Side-chain swaps in a minibinder against the repressor ArsR

The target is ArsR, a DNA-binding transcriptional repressor from Alphaproteobacteria, with the sequence: MDMKDALSAFGALSQKTRLEVFRLLIRAGDAGMTAGEIGEALDVRQNTMSANLAVLLQSGLVRNEREGRSIRYFADLDGISELLTFLMADCCGGHPELCAQVIETIACGETC

The site is a helical surface formed by stretches near both ends of the target chain. The binder has 64 residues and three helices, and starts as: SMRIRALIRILDLYLAEVDRLIARGGTPTPADPKNFRERLEAFGPETVKETAEELKEIFEEALQ

A model of the two together, with the target as the first chain:
């Protein structure tokens, strides 16, 4: 991930509707949500929701899977982890060993 | 879950560094990591802080 990709990802989350989409998808977890379900929950028209989901997909913060004729969306924890790791590079609050430990936990996922 | 907890922890560490920089008026010192300052200046410190705080809240809600 480079600076341009990181700016794009933060830009994607710095808009109220897209942030609320991300909140819903984090809450839904592995169940995910269709664009219709998200639009209904947020009272957003389908064409506007499709545009917002496209921005989140392009930023790597959301992923999708085909489910029959529908598409189901999920928060992409790998994407958000990559962003936060990029932001913390060289930093770590003066605790480089703690940062390394946290980054390893994020990378391992559920299997650690 | 464990992954969500780790994301919250890294956000806490990041926000602490952002707050220290803002408290100093955004002026780097020789002790500041160069890459951290460059990244924060490119994003805008207030925007990064606000978004990181919202993300932390989102992840904390997911643990409840």
């Amino acid at each position: 991930m480079d600076m341009k990709d990181a700016l794009s990802a933060f830009g994607a989350l710095s808009q109220k509707t897209r942030l609320e989409v991300f909140r819903l998808l984090i809450r839904a977890g592995d169940a995910g949500m269709t664009a219709g379900e998200i639009g209904e929950a947020l009272d957003v028209r389908q064409n506007t929701m499709s545009a917002n989901l496209a921005v989140l997909l392009q930023s790597g913060l959301v992923r999708n899977e085909r489910e029959g004729r529908s598409i189901r969306y999920f928060a992409d924890l790998d994407g958000i982890s990559e962003l936060l790791t990029f932001l913390m590079a060289d930093c770590c609050g003066g605790h480089p060993e703690l940062c390394a430990q946290v980054i390893e936990t994020i990378a391992c996922g559920e299997t650690c | 879950s464990m992954r969500i907890r780790a994301l919250i922890r890294i956000l806490d560490l990041y926000l602490a560094e952002v707050d220290r920089l803002i408290a100093r008026g955004g002026t780097p010192t020789p002790a500041d990591p160069k890459n951290f300052r460059e990244r924060l200046e490119a994003f805008g410190p207030e925007t990064v802080k606000e978004t990181a705080e919202e993300l932390k809240e989102i992840f904390e809600e997911a643990l409840q």

All structures and outcomes here are computed predictions, not experimental measurements. Each mutant is compared with the parent sequence, the best design up to that point. Target residues are labelled as such; all others are the binder's.

Leu7Ile alters a first-helix residue that touches target Ile80, Ser81 and Ile106. The predicted outcome is a wash, and the parent sequence stays. Ile7 keeps both isoleucine contacts and trades target Ser81 for target Leu84, suggesting that either aliphatic shape suits this patch.

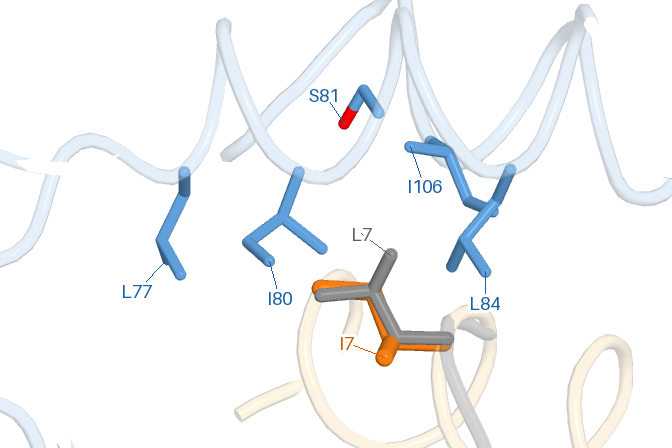
Leu7Ile beside target Ile80, Ser81, Leu84 and Ile106, with the old side chain gray, the new one orange and target residues blue. In every panel, a dashed line is a polar contact in that particular model; the discussion ignores those that don't recur across predictions.

Arg3Asp + Asn35Leu + Phe36Trp + Ile58Leu spans all three helices. Arg3 forms a salt bridge with target Asp78, Asn35 hydrogen-bonds to target Asp90, Phe36 touches target Cys91, and Ile58 lies against target Leu19, Arg23 and Ile26. The mutant is modelled as a far weaker binder and is dropped. It cannot be placed reliably. Repulsion between Asp3 and target Asp78 is plausible, but no swap is isolated.

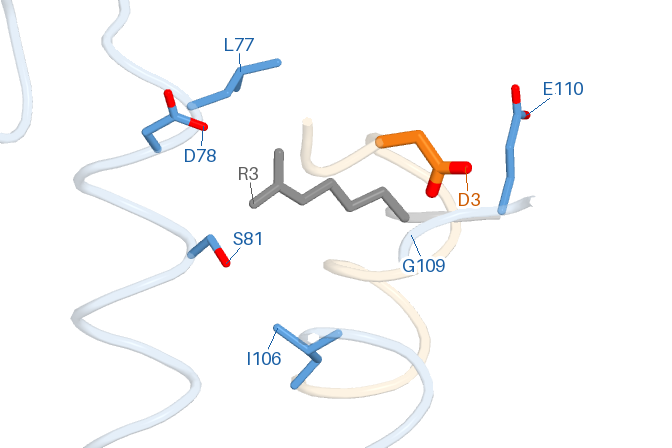
Arg3Asp with target Leu77, Asp78 and Ile106.

Phe59Trp enlarges a third-helix ring nestled against target Phe22, Ile26 and Ile80. The computed effect on binding is strongly unfavorable, so Phe59 stays. No dependable bound structure emerges; the larger indole may not fit this nonpolar pocket.

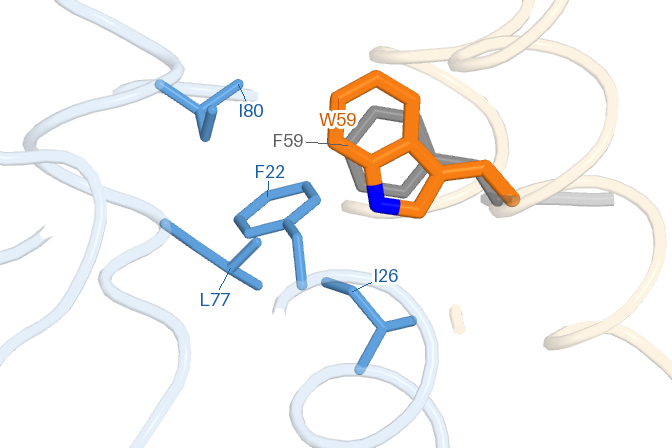
Phe59Trp with target Phe22, Ile26, Leu77 and Ile80.

Arg9Tyr + Glu17Arg + Glu38Ile + Phe59Gln replaces the same ring along with Arg9, which touches target Val102. Glu17 only grazes target Cys91 and Gly93, as Glu38 does target Met3. Binding is expected to be much looser, and the mutant is set aside. Its placement is uncertain, though a polar amide in the Phe59 pocket could contribute.

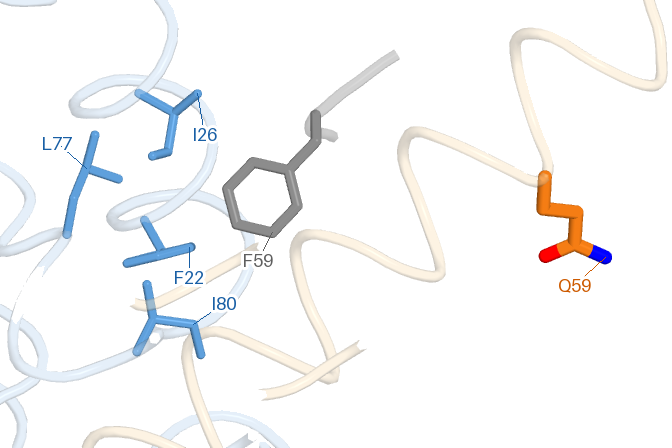
Phe59Gln, overlaid on the parent pose, with target Phe22, Ile26 and Ile80.

Ile10Asn + Ala42Arg + Leu55Gln makes three nonpolar positions polar. Ile10 sits among target Leu84, Met88, Val102 and Ile106, Ala42 brushes target Met3 and Leu7, and Leu55 meets target Leu13 and Phe22. The swaps are predicted to weaken binding greatly and are discarded. No reliable complex results. Burying amides at positions 10 and 55 without hydrogen-bond partners is a likely cost.

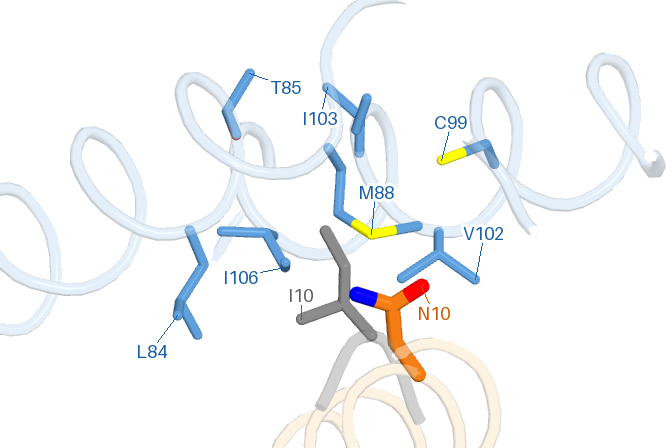
Ile10Asn, overlaid on the parent pose, with target Leu84, Met88, Val102 and Ile106.

Pro33Lys changes a loop residue resting on target Asp90. With this swap, the modelled binder holds the target about as before, and Pro33 remains. Lys33 also touches target Asp90 but forms no salt bridge, which may be why its charge adds nothing evident.

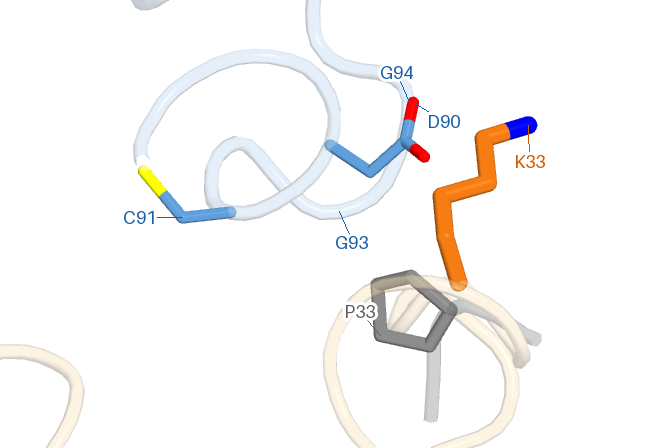
Pro33Lys with target Asp90 and Cys91.

Pro33Asn + Ala52Leu + Glu53Lys changes that proline and two third-helix residues lacking persistent target contacts. The predicted outcome is a gain, and this mutant becomes the parent sequence. Asn33 hydrogen-bonds to target Asp90 and touches target Cys91, while Leu52 and Thr47 reach target Phe10. Glu54 loses its salt bridge to target Arg23. The new hydrogen bond, better burial of the aromatic ring, or both may explain the gain.

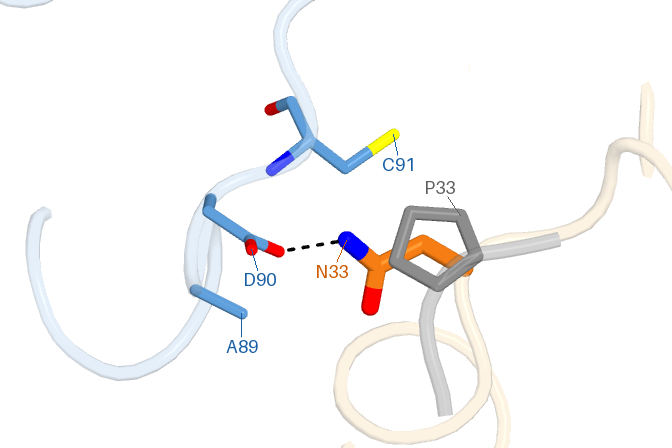
Pro33Asn with target Ala89, Asp90 and Cys91.

Leu7Gln + Asn33Lys + Ala42Met + Thr51Ser replaces the new asparagine and three other interface residues. In the parent, Leu7 touches target Ile106, Ala42 target Met3, and Thr51 target Phe10, Leu13 and Ser14. The mutant is computed to be a much weaker binder and is not kept. Gln7 hydrogen-bonds to target Ser81 and Met42 reaches target Leu7, but Lys33 only skims target Asp90, and Ser51 retains just target Phe10. Thr47 and Val48 leave that ring, so lost packing may outweigh the new contacts.

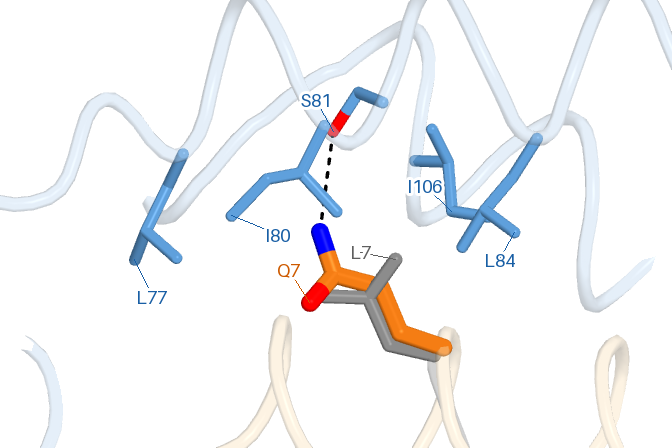
Leu7Gln with target Ser81, Leu84 and Ile106.

Arg3Glu + Ile58Glu + Phe59Leu + Ala62Leu reverses the charge facing target Asp78 and alters three residues around target Ile26, which Ala62 scarcely reaches. The predicted effect is strongly unfavorable, and the parent sequence stands. Without a trustworthy bound structure, charge repulsion and poorer nonpolar packing are only candidate causes.

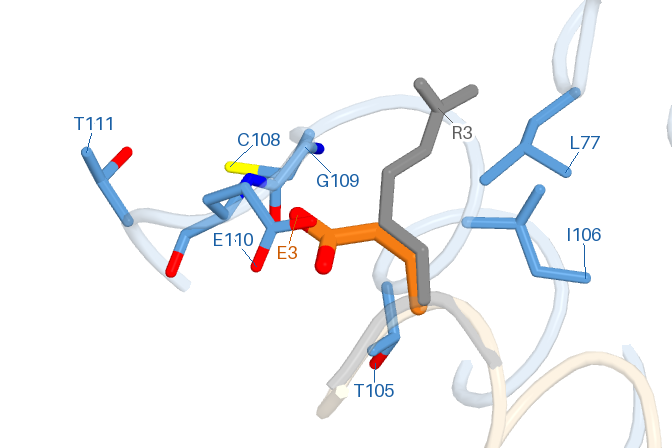
Arg3Glu, overlaid on the parent pose, with target Leu77, Ile106 and Gly109.

Leu55Ala trims a side chain lying against target Phe22. Binding is expected to be looser, so Leu55 stays. Ala55 makes no lasting target contact. Although Ile58 now reaches target Phe22, position 55 appears to need more nonpolar bulk than a methyl group.

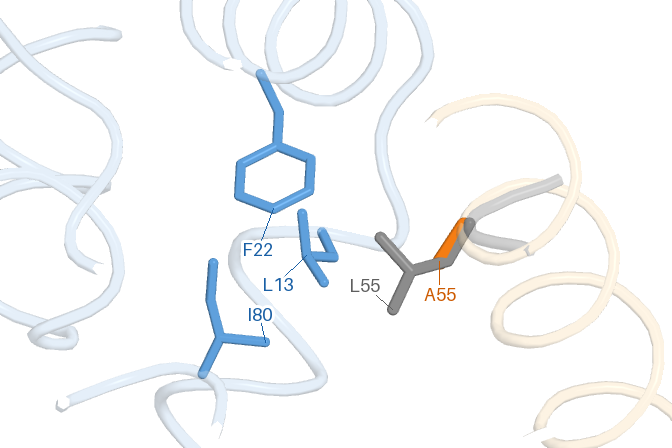
Leu55Ala with target Leu13, Phe22 and Ile80.

Arg3Ser shortens the residue that pairs with target Asp78, touches target Leu77 and Gly109, and hydrogen-bonds to the backbone of target Ile106. The swap is predicted to weaken binding and is rejected. Ser3 holds none of these contacts, and Ala6, Leu7 and Arg9 also lose packing. The long, positive arginine probably anchors this end of the first helix.

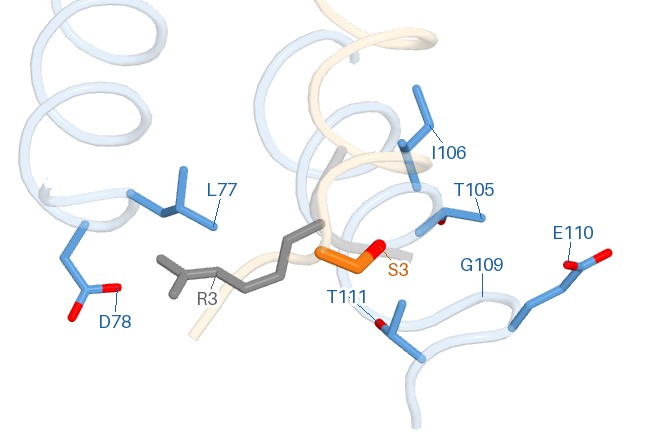
Arg3Ser with target Leu77, Asp78, Ile106 and Gly109.

Arg3Ala + Ala42Ile + Glu54Gly changes that arginine, the alanine beside target Met3 and the glutamate against target Leu19. The modelled binder holds the target far more loosely, and the swaps are dropped. Ile42 reaches target Leu7, but Ala3 disengages and Gly54 makes only glancing contact. Glycine's tendency to destabilize helices may compound the loss of the arginine.

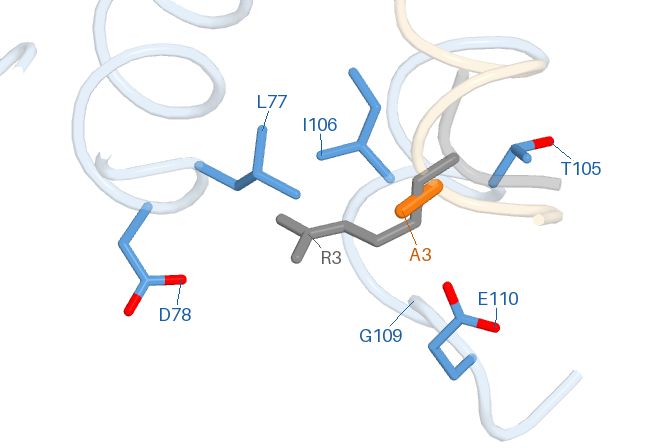
Arg3Ala with target Leu77, Asp78 and Ile106.

Ala42Val enlarges the second-helix residue touching target Met3. The predicted outcome is essentially even, so Ala42 remains. Val42 keeps that contact and adds target Leu7, suggesting room here but little reward for filling it.

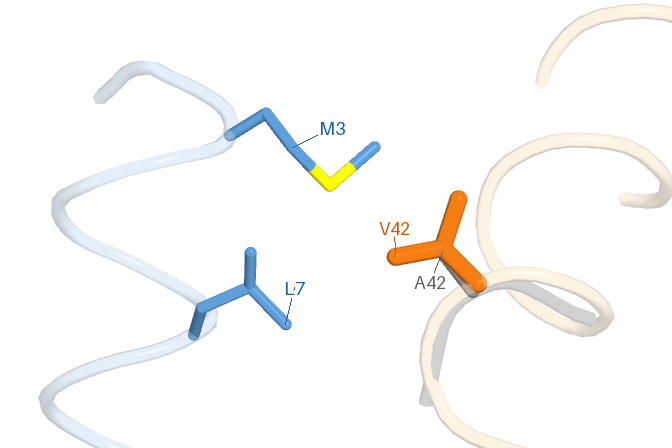
Ala42Val with target Met3 and Leu7.

Arg39Leu replaces a second-helix residue that touches target Met3, Phe86 and Ala89 and hydrogen-bonds to the backbone of target Phe86. The mutant is predicted to be a stronger binder and becomes the parent sequence. Leu39 settles against target Phe10, and Tyr14 gains hydrogen bonds to the backbone of target Leu84, Leu87 and Met88, although Phe36 and Phe43 lose some packing. These largely nonpolar surroundings probably suit leucine better than a charged group.

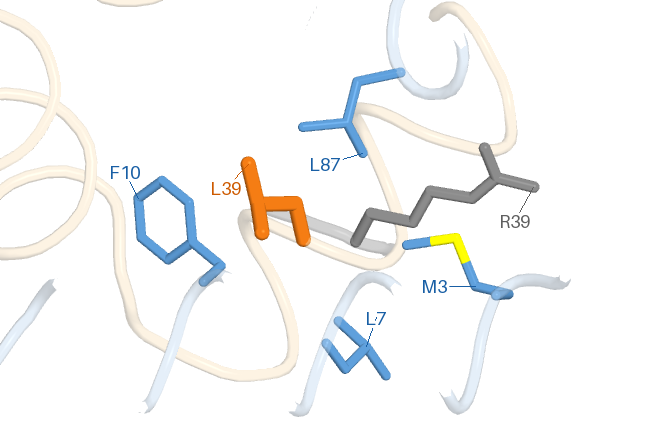
Arg39Leu, with the old binder overlaid on the new pose, beside target Met3, Leu7, Phe10 and Leu87.

Arg9Ile + Ala42Lys + Phe43Lys + Glu54Asp redistributes charge. Arg9 and Ala42 now only brush target Val102 and Leu7, respectively. Phe43 covers target Leu7, Phe10 and Gly11, and Glu54 touches target Leu19 near the like-charged target Glu20. The computed effect is neutral, and the parent sequence stays. Ile9 meets target Val102, Asp54 keeps target Leu19, and both lysines lie against target Leu7, with Lys43 hydrogen-bonding to its backbone. These contacts may offset the missing ring.

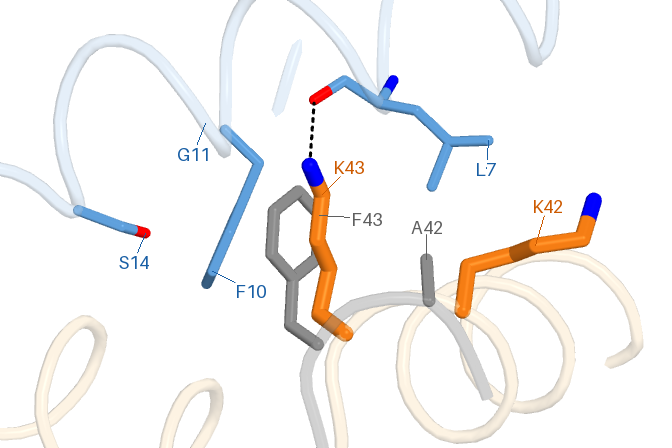
Phe43Lys and Ala42Lys with target Leu7, Phe10, Gly11 and Ser14.

Leu7Phe + Tyr14Val + Phe36Trp + Thr51Tyr enlarges three residues and shrinks the backbone-bonding tyrosine. Leu7 touches target Ser81 and Ile106, Phe36 grazes target Leu87, and Thr51 meets target Phe10, Leu13 and Ser14. Binding is expected to be looser, and the mutant is set aside. Phe7 spreads across target Leu77, Ile80, Ser81 and Leu84, and Trp36 hydrogen-bonds to the backbone of target Leu87. However, Phe7 lacks the contact with target Ile106, Val14 with target Met88, and Tyr51 with target Leu13, which together may signal a poorer fit.

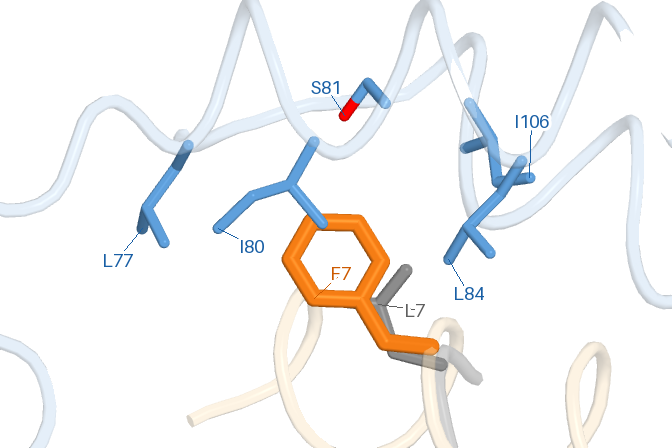
Leu7Phe with target Leu77, Ile80, Ser81, Leu84 and Ile106.

Tyr14Asn + Asn35Asp + Leu39Ala alters the tyrosine on target Leu87 and Met88, the asparagine bonded to the backbone of target Phe86, and the leucine on target Phe10. The swaps are predicted to weaken binding and are not retained. Asn14 keeps only target Met88, Asp35 loses the hydrogen bond and sits near target Asp90, and Ala39 leaves target Phe10. Reduced packing and repulsion between the aspartates could both contribute.

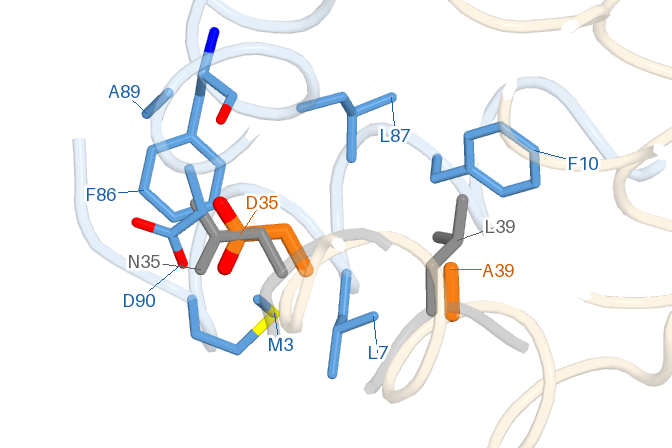
Asn35Asp and Leu39Ala with target Met3, Phe10, Phe86 and Asp90.

Asn33Met + Glu38Leu + Ile58Lys changes the loop contact with target Asp90 and Cys91, the glutamate on target Met3, and the isoleucine against target Leu19, Arg23 and Ile26. The modelled binder holds the target much more loosely, so the parent sequence stands. Met33 keeps only target Cys91, while Leu38 still touches target Met3. Lys58 forms a salt bridge with target Glu20 but approaches the positive target Arg23, and Glu61 loses its bridge to target Arg27. The new ion pair probably cannot repay the repulsion and lost contacts.

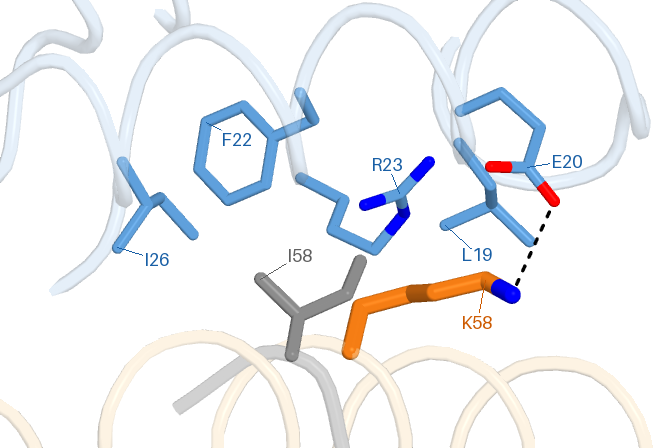
Ile58Lys with target Leu19, Glu20, Arg23 and Ile26.

Leu13Arg + Tyr14Leu + Leu40Ile + Leu55Ile involves each helix. Binder Leu13 and Tyr14 both touch target Met88, the tyrosine also bonding to the target backbone. Leu40 has no persistent target contact, and Leu55 meets target Leu13, Phe22 and Ile80. The predicted outcome is a gain, and all four swaps are kept. Leu14 lies against target Leu87 and Met88 without the tyrosine's hydrogen bonds, Arg13 makes only faint contact, and Ile55 retains target Leu13. Asn33 gains a hydrogen bond to the backbone of target Asp90, and Thr51 one to target Ser14. The swapped residues mostly lose contacts, so these changes do not clearly explain the gain.

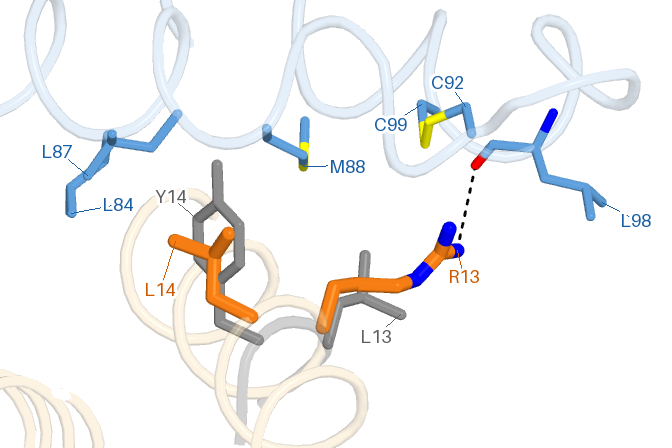
Tyr14Leu and Leu13Arg with target Leu87, Met88, Cys92 and Leu98.

This mutant is the best design overall, with a confidently modelled interface and far better predicted binding than the start. It carries Leu13Arg + Tyr14Leu + Pro33Asn + Arg39Leu + Leu40Ile + Ala52Leu + Glu53Lys + Leu55Ile, giving the sequence: SMRIRALIRILDRLLAEVDRLIARGGTPTPADNKNFRELIEAFGPETVKETLKEIKEIFEEALQ

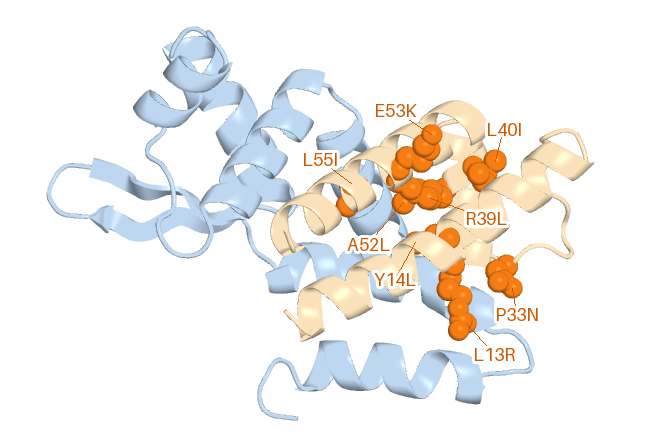
The final complex, with the target pale blue, the binder pale orange and side chains that differ from the start as orange spheres.

The predictions favor a nonpolar binding face bordered by well-matched polar groups. Single swaps give the firmest guidance: arginine at position 3 facing target Asp78, leucine rather than arginine at 39 against target Phe10, an aliphatic side chain larger than alanine at 55, and phenylalanine at 59 against target Phe22, Ile26 and Ile80. Leucine and isoleucine serve about equally at 7.

Combined swaps and modelled contacts give less direct support to Ile10 and Leu14 around target Met88, Leu52 on target Phe10, and Ile58 against target Leu19 and Ile26. They also point to neutral hydrogen-bonding residues at 33, 35 and 51, and to Glu61 facing target Arg23 and Arg27. Position 42 appears fairly tolerant. The predictions disfavor a short or acidic residue at 3, alanine at 55 and tryptophan at 59 and, less certainly, an acid near target Asp90 or polar side chains at 7, 10, 55, 58 and 59.